The site on this cytidine deaminase from Dothideomycetes posed a mixed chemical problem. A long loop rich in polar and charged groups lay beside a strand and a helix bearing apolar side chains, so a binder had to cover greasy surface while replacing the hydrogen bonds that the loop would otherwise make to water. All structures and effects on binding described here were computed, and none was tested experimentally.

Target sequence: MSYPTKPTHARHETALIHGLSTAEFAKLTELCTDAKAKAYCPYSHFRVGASVLTKSGAYIQGANVENAAYPVGTCAERVALGTAAVQEGARPGDIRAIAVATDASTPSSPCGMCRQFINEFCEANTPIIMFDKDGKFVVMTIEQLLPMGFGPDQLKRSDAAAAKLTE

Starting minibinder sequence: SHLFYFDFDYDPDEGDPEERKLFLKIAAQYMATVLDMLEDFKKNPKSEEEREMIREDLEDVIRTFNEYAEYMKEEDAKEIRAKIEKVLQ

A model of the two together, with the target as the first chain:
């Protein structure tokens, strides 16, 4: 298969990965992975760590904090964003990127409450980097993660198994 | 109408050698992971819209691979090429 081998325009001499420098990407990776070890998850034993990079250059960690009454638990992303808002004064539009690391064997997306919380602070094209336990990752924007702006395609993918049952 | 976000912007011929090495490692890892997930999604696509999204993401992966393959470690390039072929089948 033959594809274009080189663009016709000048490219950056400094690497940009989803708009992040390699150093920013590496630090987000390190911090969300490190944050996983700080999780309080005695009920599920499923650790989640998060790192947030603000546009001002601050890095903030979070990790999941479970509760015996399960719905009271707070996800890693909400801990990190809440900490950014309180300790760094972060407001909507101040977030550059978010990285999340979990104990899953494949990259998995934030839950619905976390997506809504992220959407409060993040612009539509903000990259959300999702690592599994082995360091494999995927990236989606918050626009891709939140179904109201998503359109049917993303919802249909999540419903694939259920749709087969209804014929 | 893409499942995953692709935005790699770098000229390996012009850049710092250590940054080039890190960039290529990250890009190779991302492409390999996305291809594994696309292969899984292709097994049971929910709709024609999802099939189109899979196609578009695969096109993004192939374009990115062709752009950077000559700079990559031989073992990484072989792995990614094999995974592309699996998704194409």
């Amino acid at each position: 298969m033959s594809y274009p081998t080189k663009p016709t325009h000048a490219r950056h001499e400094t690497a940009l990965i989803h708009g992040l420098s390699t150093a920013e990407f590496a630090k987000l990776t390190e911090l969300c992975t490190d944050a996983k070890a700080k999780a309080y998850c005695p009920y599920s034993h499923f650790r989640v760590g998060a790192s947030v990079l603000t546009k001002s250059g601050a890095y903030i960690q979070g990790a999941n904090v479970e509760n015996a009454a399960y719905p009271v638990g707070t996800c890693a992303e909400r801990v990190a964003l809440g900490t950014a808002a309180v300790q760094e004064g972060a407001r909507p539009g101040d977030i550059r990127a978010i990285a999340v690391a979990t104990d899953a064997s494949t990259p998995s997306s934030p839950c619905g409450m976390c997506r809504q919380f992220i959407n409060e602070f993040c612009e539509a094209n903000t990259p959300i980097i999702m690592f599994d336990k082995d360091g494999k990752f995927v990236v989606m924007t918050i626009e891709q993660l939140l179904p109201m702006g998503f359109g049917p395609d993303q919802l249909k993918r999540s419903d694939a198994a259920a749709a087969k049952l209804t014929e | 109408s893409h499942l995953f976000y692709f935005d790699f912007d770098y000229d390996p011929d012009e850049g710092d050698p250590e940054e080039r090495k890190l960039f290529l490692k990250i890009a190779a890892q991302y492409m390999a992971t996305v291809l594994d997930m696309l292969e899984d999604f292709k097994k049971n696509p929910k709709s024609e819209e999802e099939r189109e999204m899979i196609r578009e993401d695969l096109e993004d992966v192939i374009r990115t691979f062709n752009e950077y393959a000559e700079y990559m470690k031989e073992e990484d390039a072989k792995e990614i090429r094999a995974k592309i072929e699996k998704v194409l089948q």

The 89-residue binder met the site mainly through its N-terminal loop and first helix. Each mutant was made from the best design so far and compared with it.

## Mutant 1: Y5N

Binder loop residue Tyr5 rested against target His18, Val139, Met140 and Thr141. Modeling indicated that Y5N left binding about the same, and it was not kept. Asn5 preserved the backbone pairing with target Val139 and added hydrogen bonds involving His18 and Gln144, perhaps offsetting the lost ring.

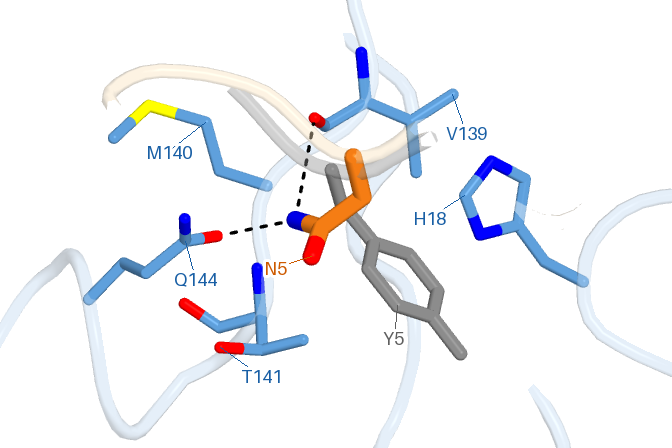
Y5N near target His18, Val139 and Gln144, with the old side chain gray, the new one orange and target residues blue. Each close-up shows one of several predicted models, with close polar atoms joined by dashes; the description keeps to bonds found in a majority of the models.

## Mutant 2: D7F+Y10H+K46R+Y68M

In the binder loop, Asp7 paired with the backbone of target His18 and Tyr10 covered target Glu13 to Ala15. Helical Tyr68 hydrogen-bonded to target Arg11, while Lys46 had no stable partner. The predicted affinity fell far below that of the best design so far. The binder shifted, Phe7 moved to target Lys6 and Pro7, and His10 only grazed Thr14, suggesting that the loop had slipped out of register.

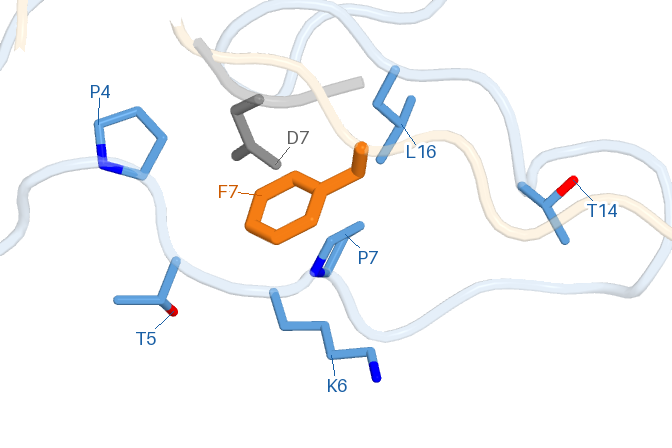
D7F near target Lys6, Pro7 and Leu16, with the earlier binder superposed on the mutant's pose.

## Mutant 3: I62Y

Ile62, in the binder's second helix, made no lasting target contact. The modeled interaction was essentially unaffected by I62Y, which was not retained. Tyr62 found no stable partner either, which probably explained the indifference.

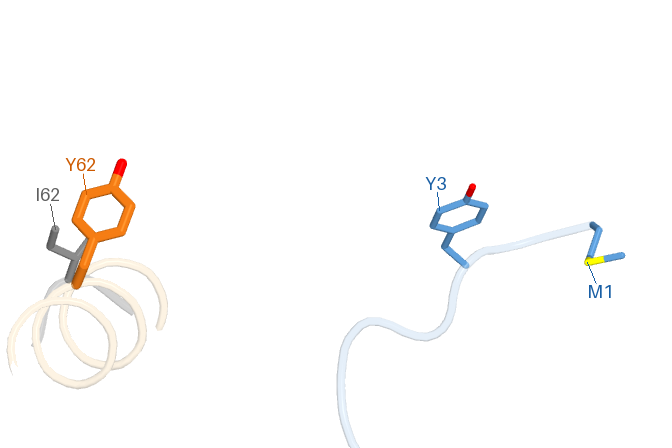
I62Y near target Met1 and Tyr3.

## Mutant 4: D7E+L22E

Binder Asp7 lay against target His18, and Leu22, in the first helix, against target Thr22. Predicted binding surpassed that of the best design so far, and both substitutions were carried forward. Glu7 kept the backbone bonds to target His18, Glu22 still touched target Thr22, and binder Tyr5 reached target Pro127. These small changes did not clearly explain the gain.

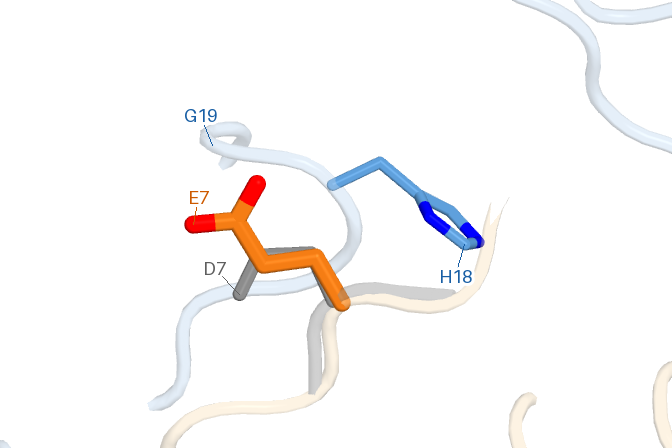
D7E near target His18 and Gly19.

## Mutant 5: E7R+D9F+Y10F+E14V

Binder loop residues Glu7 and Asp9 paired with the backbones of target His18 and Leu16. Tyr10 covered target Glu13 to Ala15, and Glu14 sat near the like-charged target Glu13. This form was predicted to grip far less tightly and had no reliable pose. Removing three acidic groups may have disfavored a site containing Lys6 and Arg11.

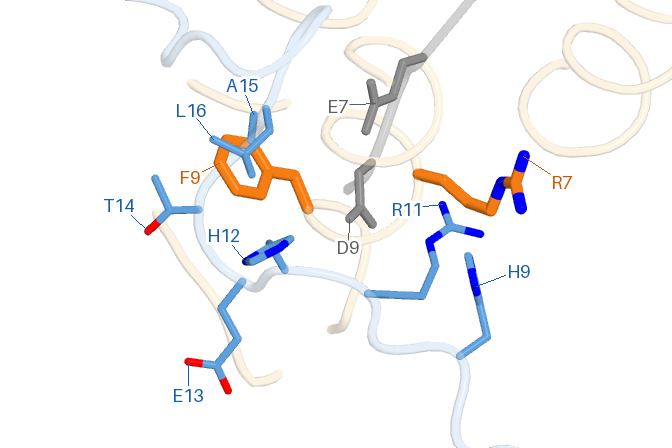
D9F and E7R superposed on the earlier pose, near target Arg11, His12 and Leu16.

## Mutant 6: G15Y+E22S+T33I+E67Y

Binder Gly15 grazed target Glu13, Glu22 touched target Thr22, and Thr33 brushed target Pro107 and Lys136 to Val138. Glu67 formed a salt bridge with target Arg11. In the model, the substitutions greatly weakened the interface. Ser22 and Ile33 still touched the target, but neither new tyrosine did so steadily. Losing the salt bridge and the flexible loop glycine could both have contributed.

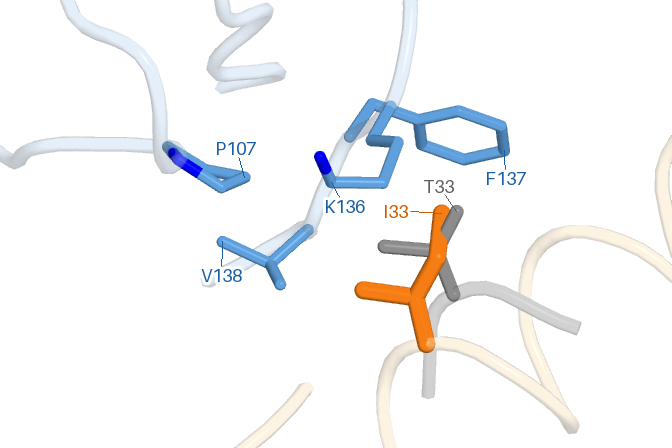
T33I near target Pro107, Lys136 and Phe137.

## Mutant 7: Y5N+F6L+E14A+Q29T

Binder Tyr5 lay along target Val139 to Thr141, Phe6 skimmed target His18, Glu14 faced target Glu13, and helical Gln29 touched target Phe137. The computed affinity exceeded that of the best design so far, and all four substitutions were adopted. Ala14 met target Glu13 without charge repulsion, Thr29 stayed on Phe137, and binder Thr33 gained a hydrogen bond to the Phe137 backbone. Since Y5N alone had been neutral, the benefit probably required at least one of the others.

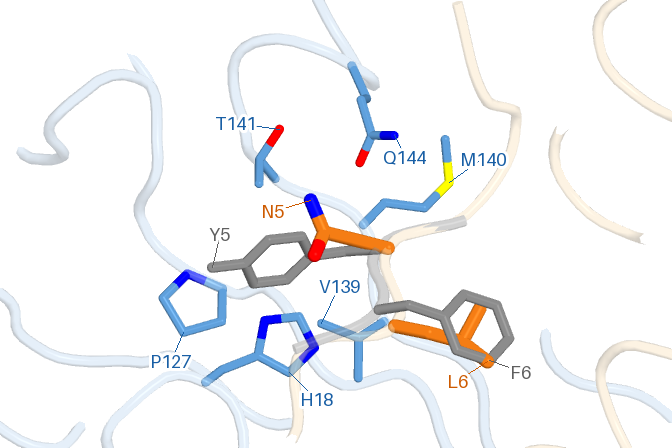
Y5N and F6L near target His18, Val139 and Gln144.

## Mutant 8: N5W+E22Y+I26W+T29F

Binder Asn5 bonded to target His18 and Val139. Along the first helix, Glu22 touched target Thr22, Thr29 touched Phe137, and Ile26 nestled among Ile17, Phe25 and Phe137. The predicted interaction suffered severely, and no dependable pose emerged. Four added aromatic side chains may have overfilled the interface.

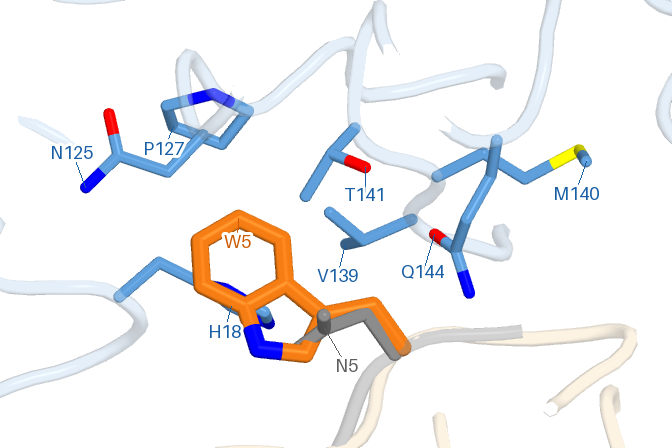
N5W superposed on the earlier pose, near target His18, Pro127 and Val139.

## Mutant 9: F8H+Y10H

Binder Phe8 leaned on target Ile17, and Tyr10 on target Glu13 to Ala15. Modeled binding trailed far behind that of the best design so far. Neither histidine held a contact, the binder moved, and its backbone pairing with target His18 and Val139 disappeared. The smaller, more polar rings apparently could not anchor the loop.

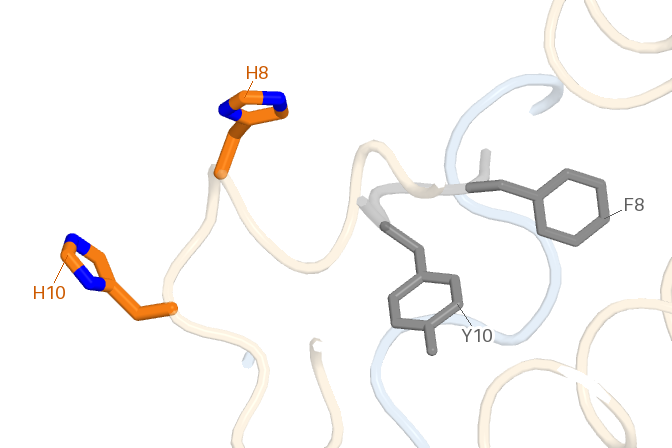
F8H and Y10H with the earlier binder superposed on the mutant's pose, and no target residue near enough to draw.

## Mutant 10: L3D+N5H+F23I+M37F

In the binder loop, Leu3 brushed target Met140 and Gln144, and Asn5 bonded to target His18 and Val139. In the first helix, Phe23 covered target Ala15 and Ile17, and Met37 met target Pro107 and Val138. This form was expected to hold the target much less tightly. Phe37 kept its partners, but the pose changed, His5 disengaged and Ile23 moved to target Thr22, suggesting that two anchors had been lost together.

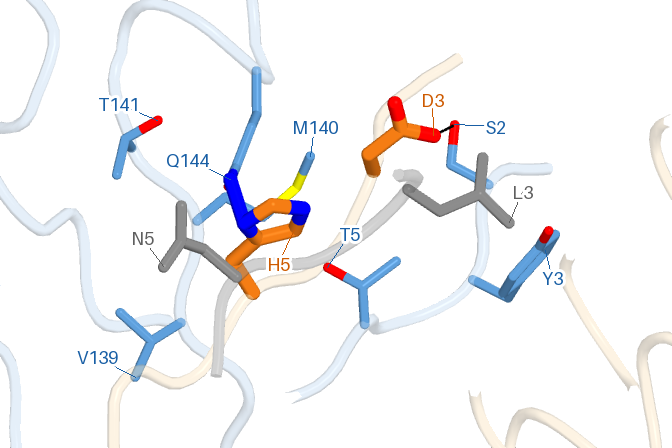
N5H and L3D near target Val139, Met140 and Gln144.

## Mutant 11: E7N+T33F

Binder Glu7 paired with target His18, while Thr33 fitted among target Pro107 and Lys136 to Val138 and bonded to the Phe137 backbone. According to the model, the pair sharply weakened the interface, leaving no credible pose. Phenylalanine lacks the hydroxyl and may have been too large, although the loss of charge at position 7 could also have mattered.

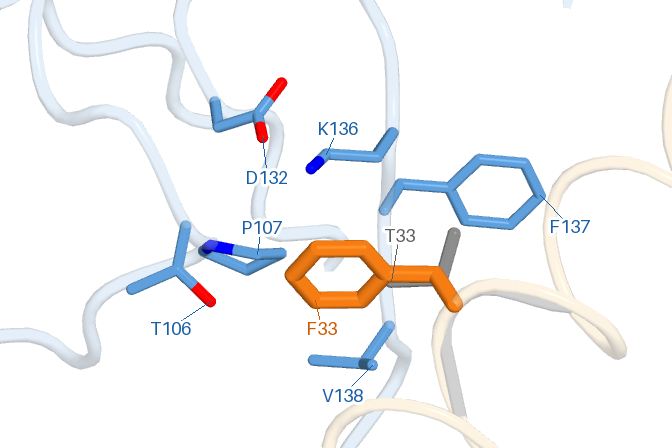
T33F superposed on the earlier pose, near target Pro107, Phe137 and Val138.

## Mutant 12: L3H+A14I

Binder Leu3 lay at the fringe of target Met140 and Gln144, and Ala14 touched target Glu13. The predicted affinity roughly equaled that of the best design so far, which was retained. Both new residues kept the same partners, suggesting that these loop positions had room for variation.

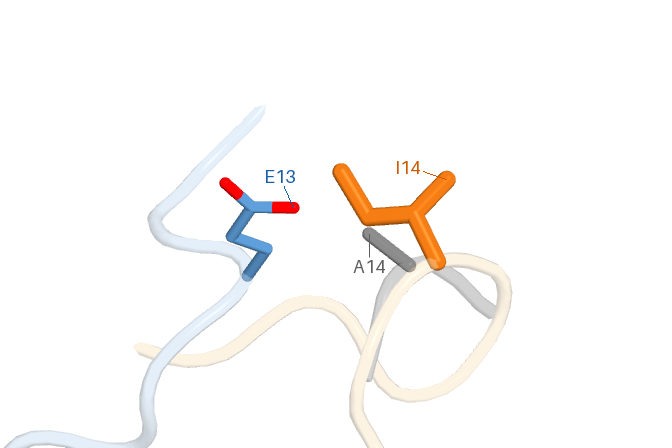
A14I beside target Glu13.

## Mutant 13: T29F

Thr29, in the binder's first helix, rested on target Phe137. The computed interaction suffered with T29F. The ring settled against target Gly135 and Lys136 instead, and binder Thr33 lost its hydrogen bond to Phe137. Its bulk probably disturbed the fit of the helix against the strand.

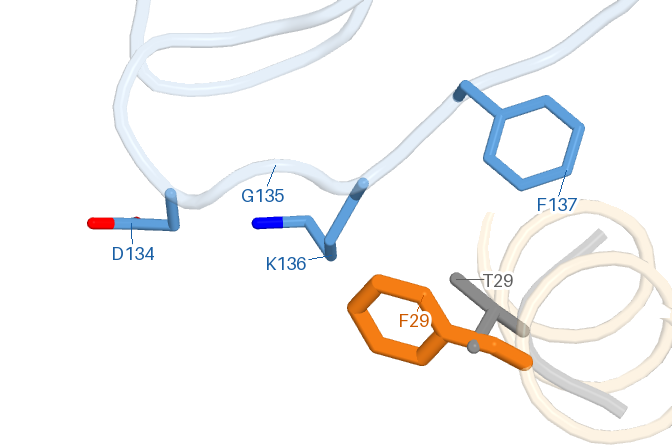
T29F near target Gly135, Lys136 and Phe137.

## Mutant 14: Y30A

Tyr30, in the same helix, spanned target Phe137 to Val139 and hydrogen-bonded to the Val139 backbone. Predicted binding by Y30A surpassed that of the best design so far, and it was carried forward. Ala30 touched only target Phe137, while binder Asn5 gained a hydrogen bond to target Gln144. Despite its contacts, the tyrosine may have crowded the junction of helix, loop and strand.

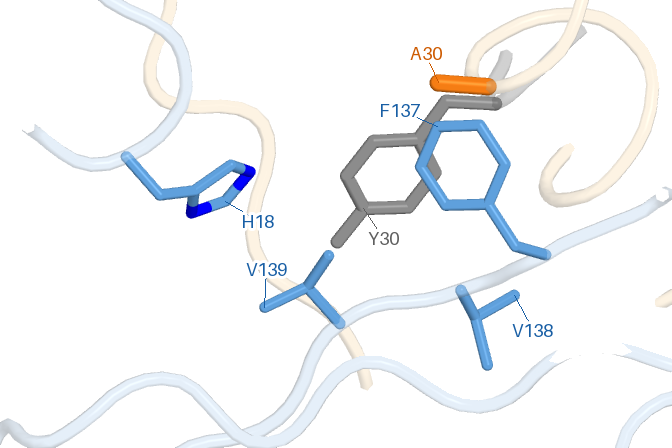
Y30A near target His18, Phe137, Val138 and Val139.

## Mutant 15: H2R+E19D+A30Y+N66D

Binder His2 bonded through its backbone to target Gln144, and Glu19 lay on target Thr14 and Ala15. Ala30 touched target Phe137, and Asn66 skimmed target Tyr3 and Pro4. This form was predicted to grip less tightly. Arg2 kept its bond, Asp19 traded packing for a hydrogen bond to target Thr22, and Asp66 lost contact. Tyr30 returned to the strand and binder Asn5 released target Gln144, consistent with renewed crowding, though the other substitutions may have shared the cost.

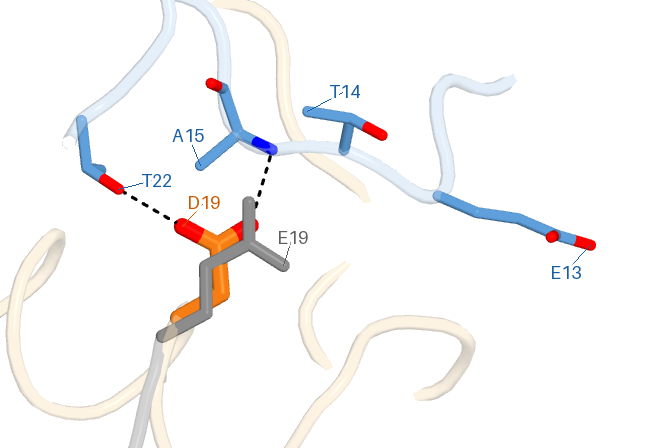
E19D near target Thr14, Ala15 and Thr22.

## Mutant 16: H2Q+L6Q+Y10W+I26Y

Binder His2 bonded to target Gln144, Leu6 grazed target His18, Tyr10 covered target Glu13 to Ala15, and Ile26 sat among target Ile17, Phe25 and Phe137. The model indicated a much weaker interface, with no trustworthy pose. Larger side chains at positions 10 and 26 were plausible causes, but neither was examined alone.

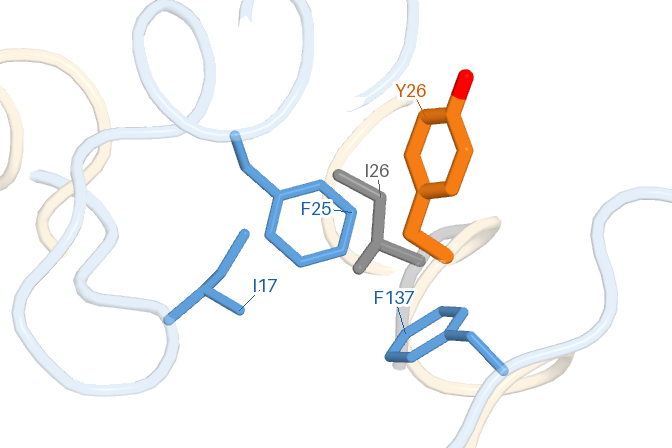
I26Y superposed on the earlier pose, near target Ile17, Phe25 and Phe137.

## The resulting design

The best design overall was mutant 14, which carried Y5N+F6L+D7E+E14A+L22E+Q29T+Y30A. It had a confidently modeled interface and was predicted to bind far better than the starting design.

Final sequence: SHLFNLEFDYDPDAGDPEERKEFLKIAATAMATVLDMLEDFKKNPKSEEEREMIREDLEDVIRTFNEYAEYMKEEDAKEIRAKIEKVLQ

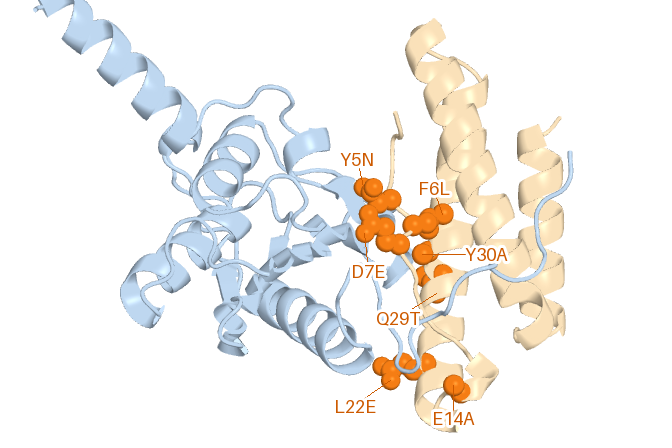
The final complex, with the target pale blue, the binder pale orange and side chains that differ from the start as orange spheres.

The predictions favored an extended binder loop whose positions 5, 7, 9 and 11 paired with the backbones of target Val139, His18, Leu16 and His12. Binder Phe8 and Tyr10 appeared to anchor this loop, and replacing both with histidine was strongly disfavored. Position 5 accepted tyrosine or asparagine. The preferred charge pattern placed binder Asp11 and Glu67 at target Arg11, Glu70 at target Lys6, and a neutral residue 14 beside target Glu13.

On the first helix, the models favored apolar Phe23, Ile26 and Met37 against the target patch that included Ile17, Phe25, Pro107, Phe137 and Val138, although changes at these positions came only in combinations. Facing target Phe137, they favored small side chains: Thr29, Ala30 and a hydrogen-bonding Thr33. The clearest thing to avoid was aromatic bulk on this face, since a ring at either position 29 or 30 gave weaker predicted binding than the small residue in a direct comparison.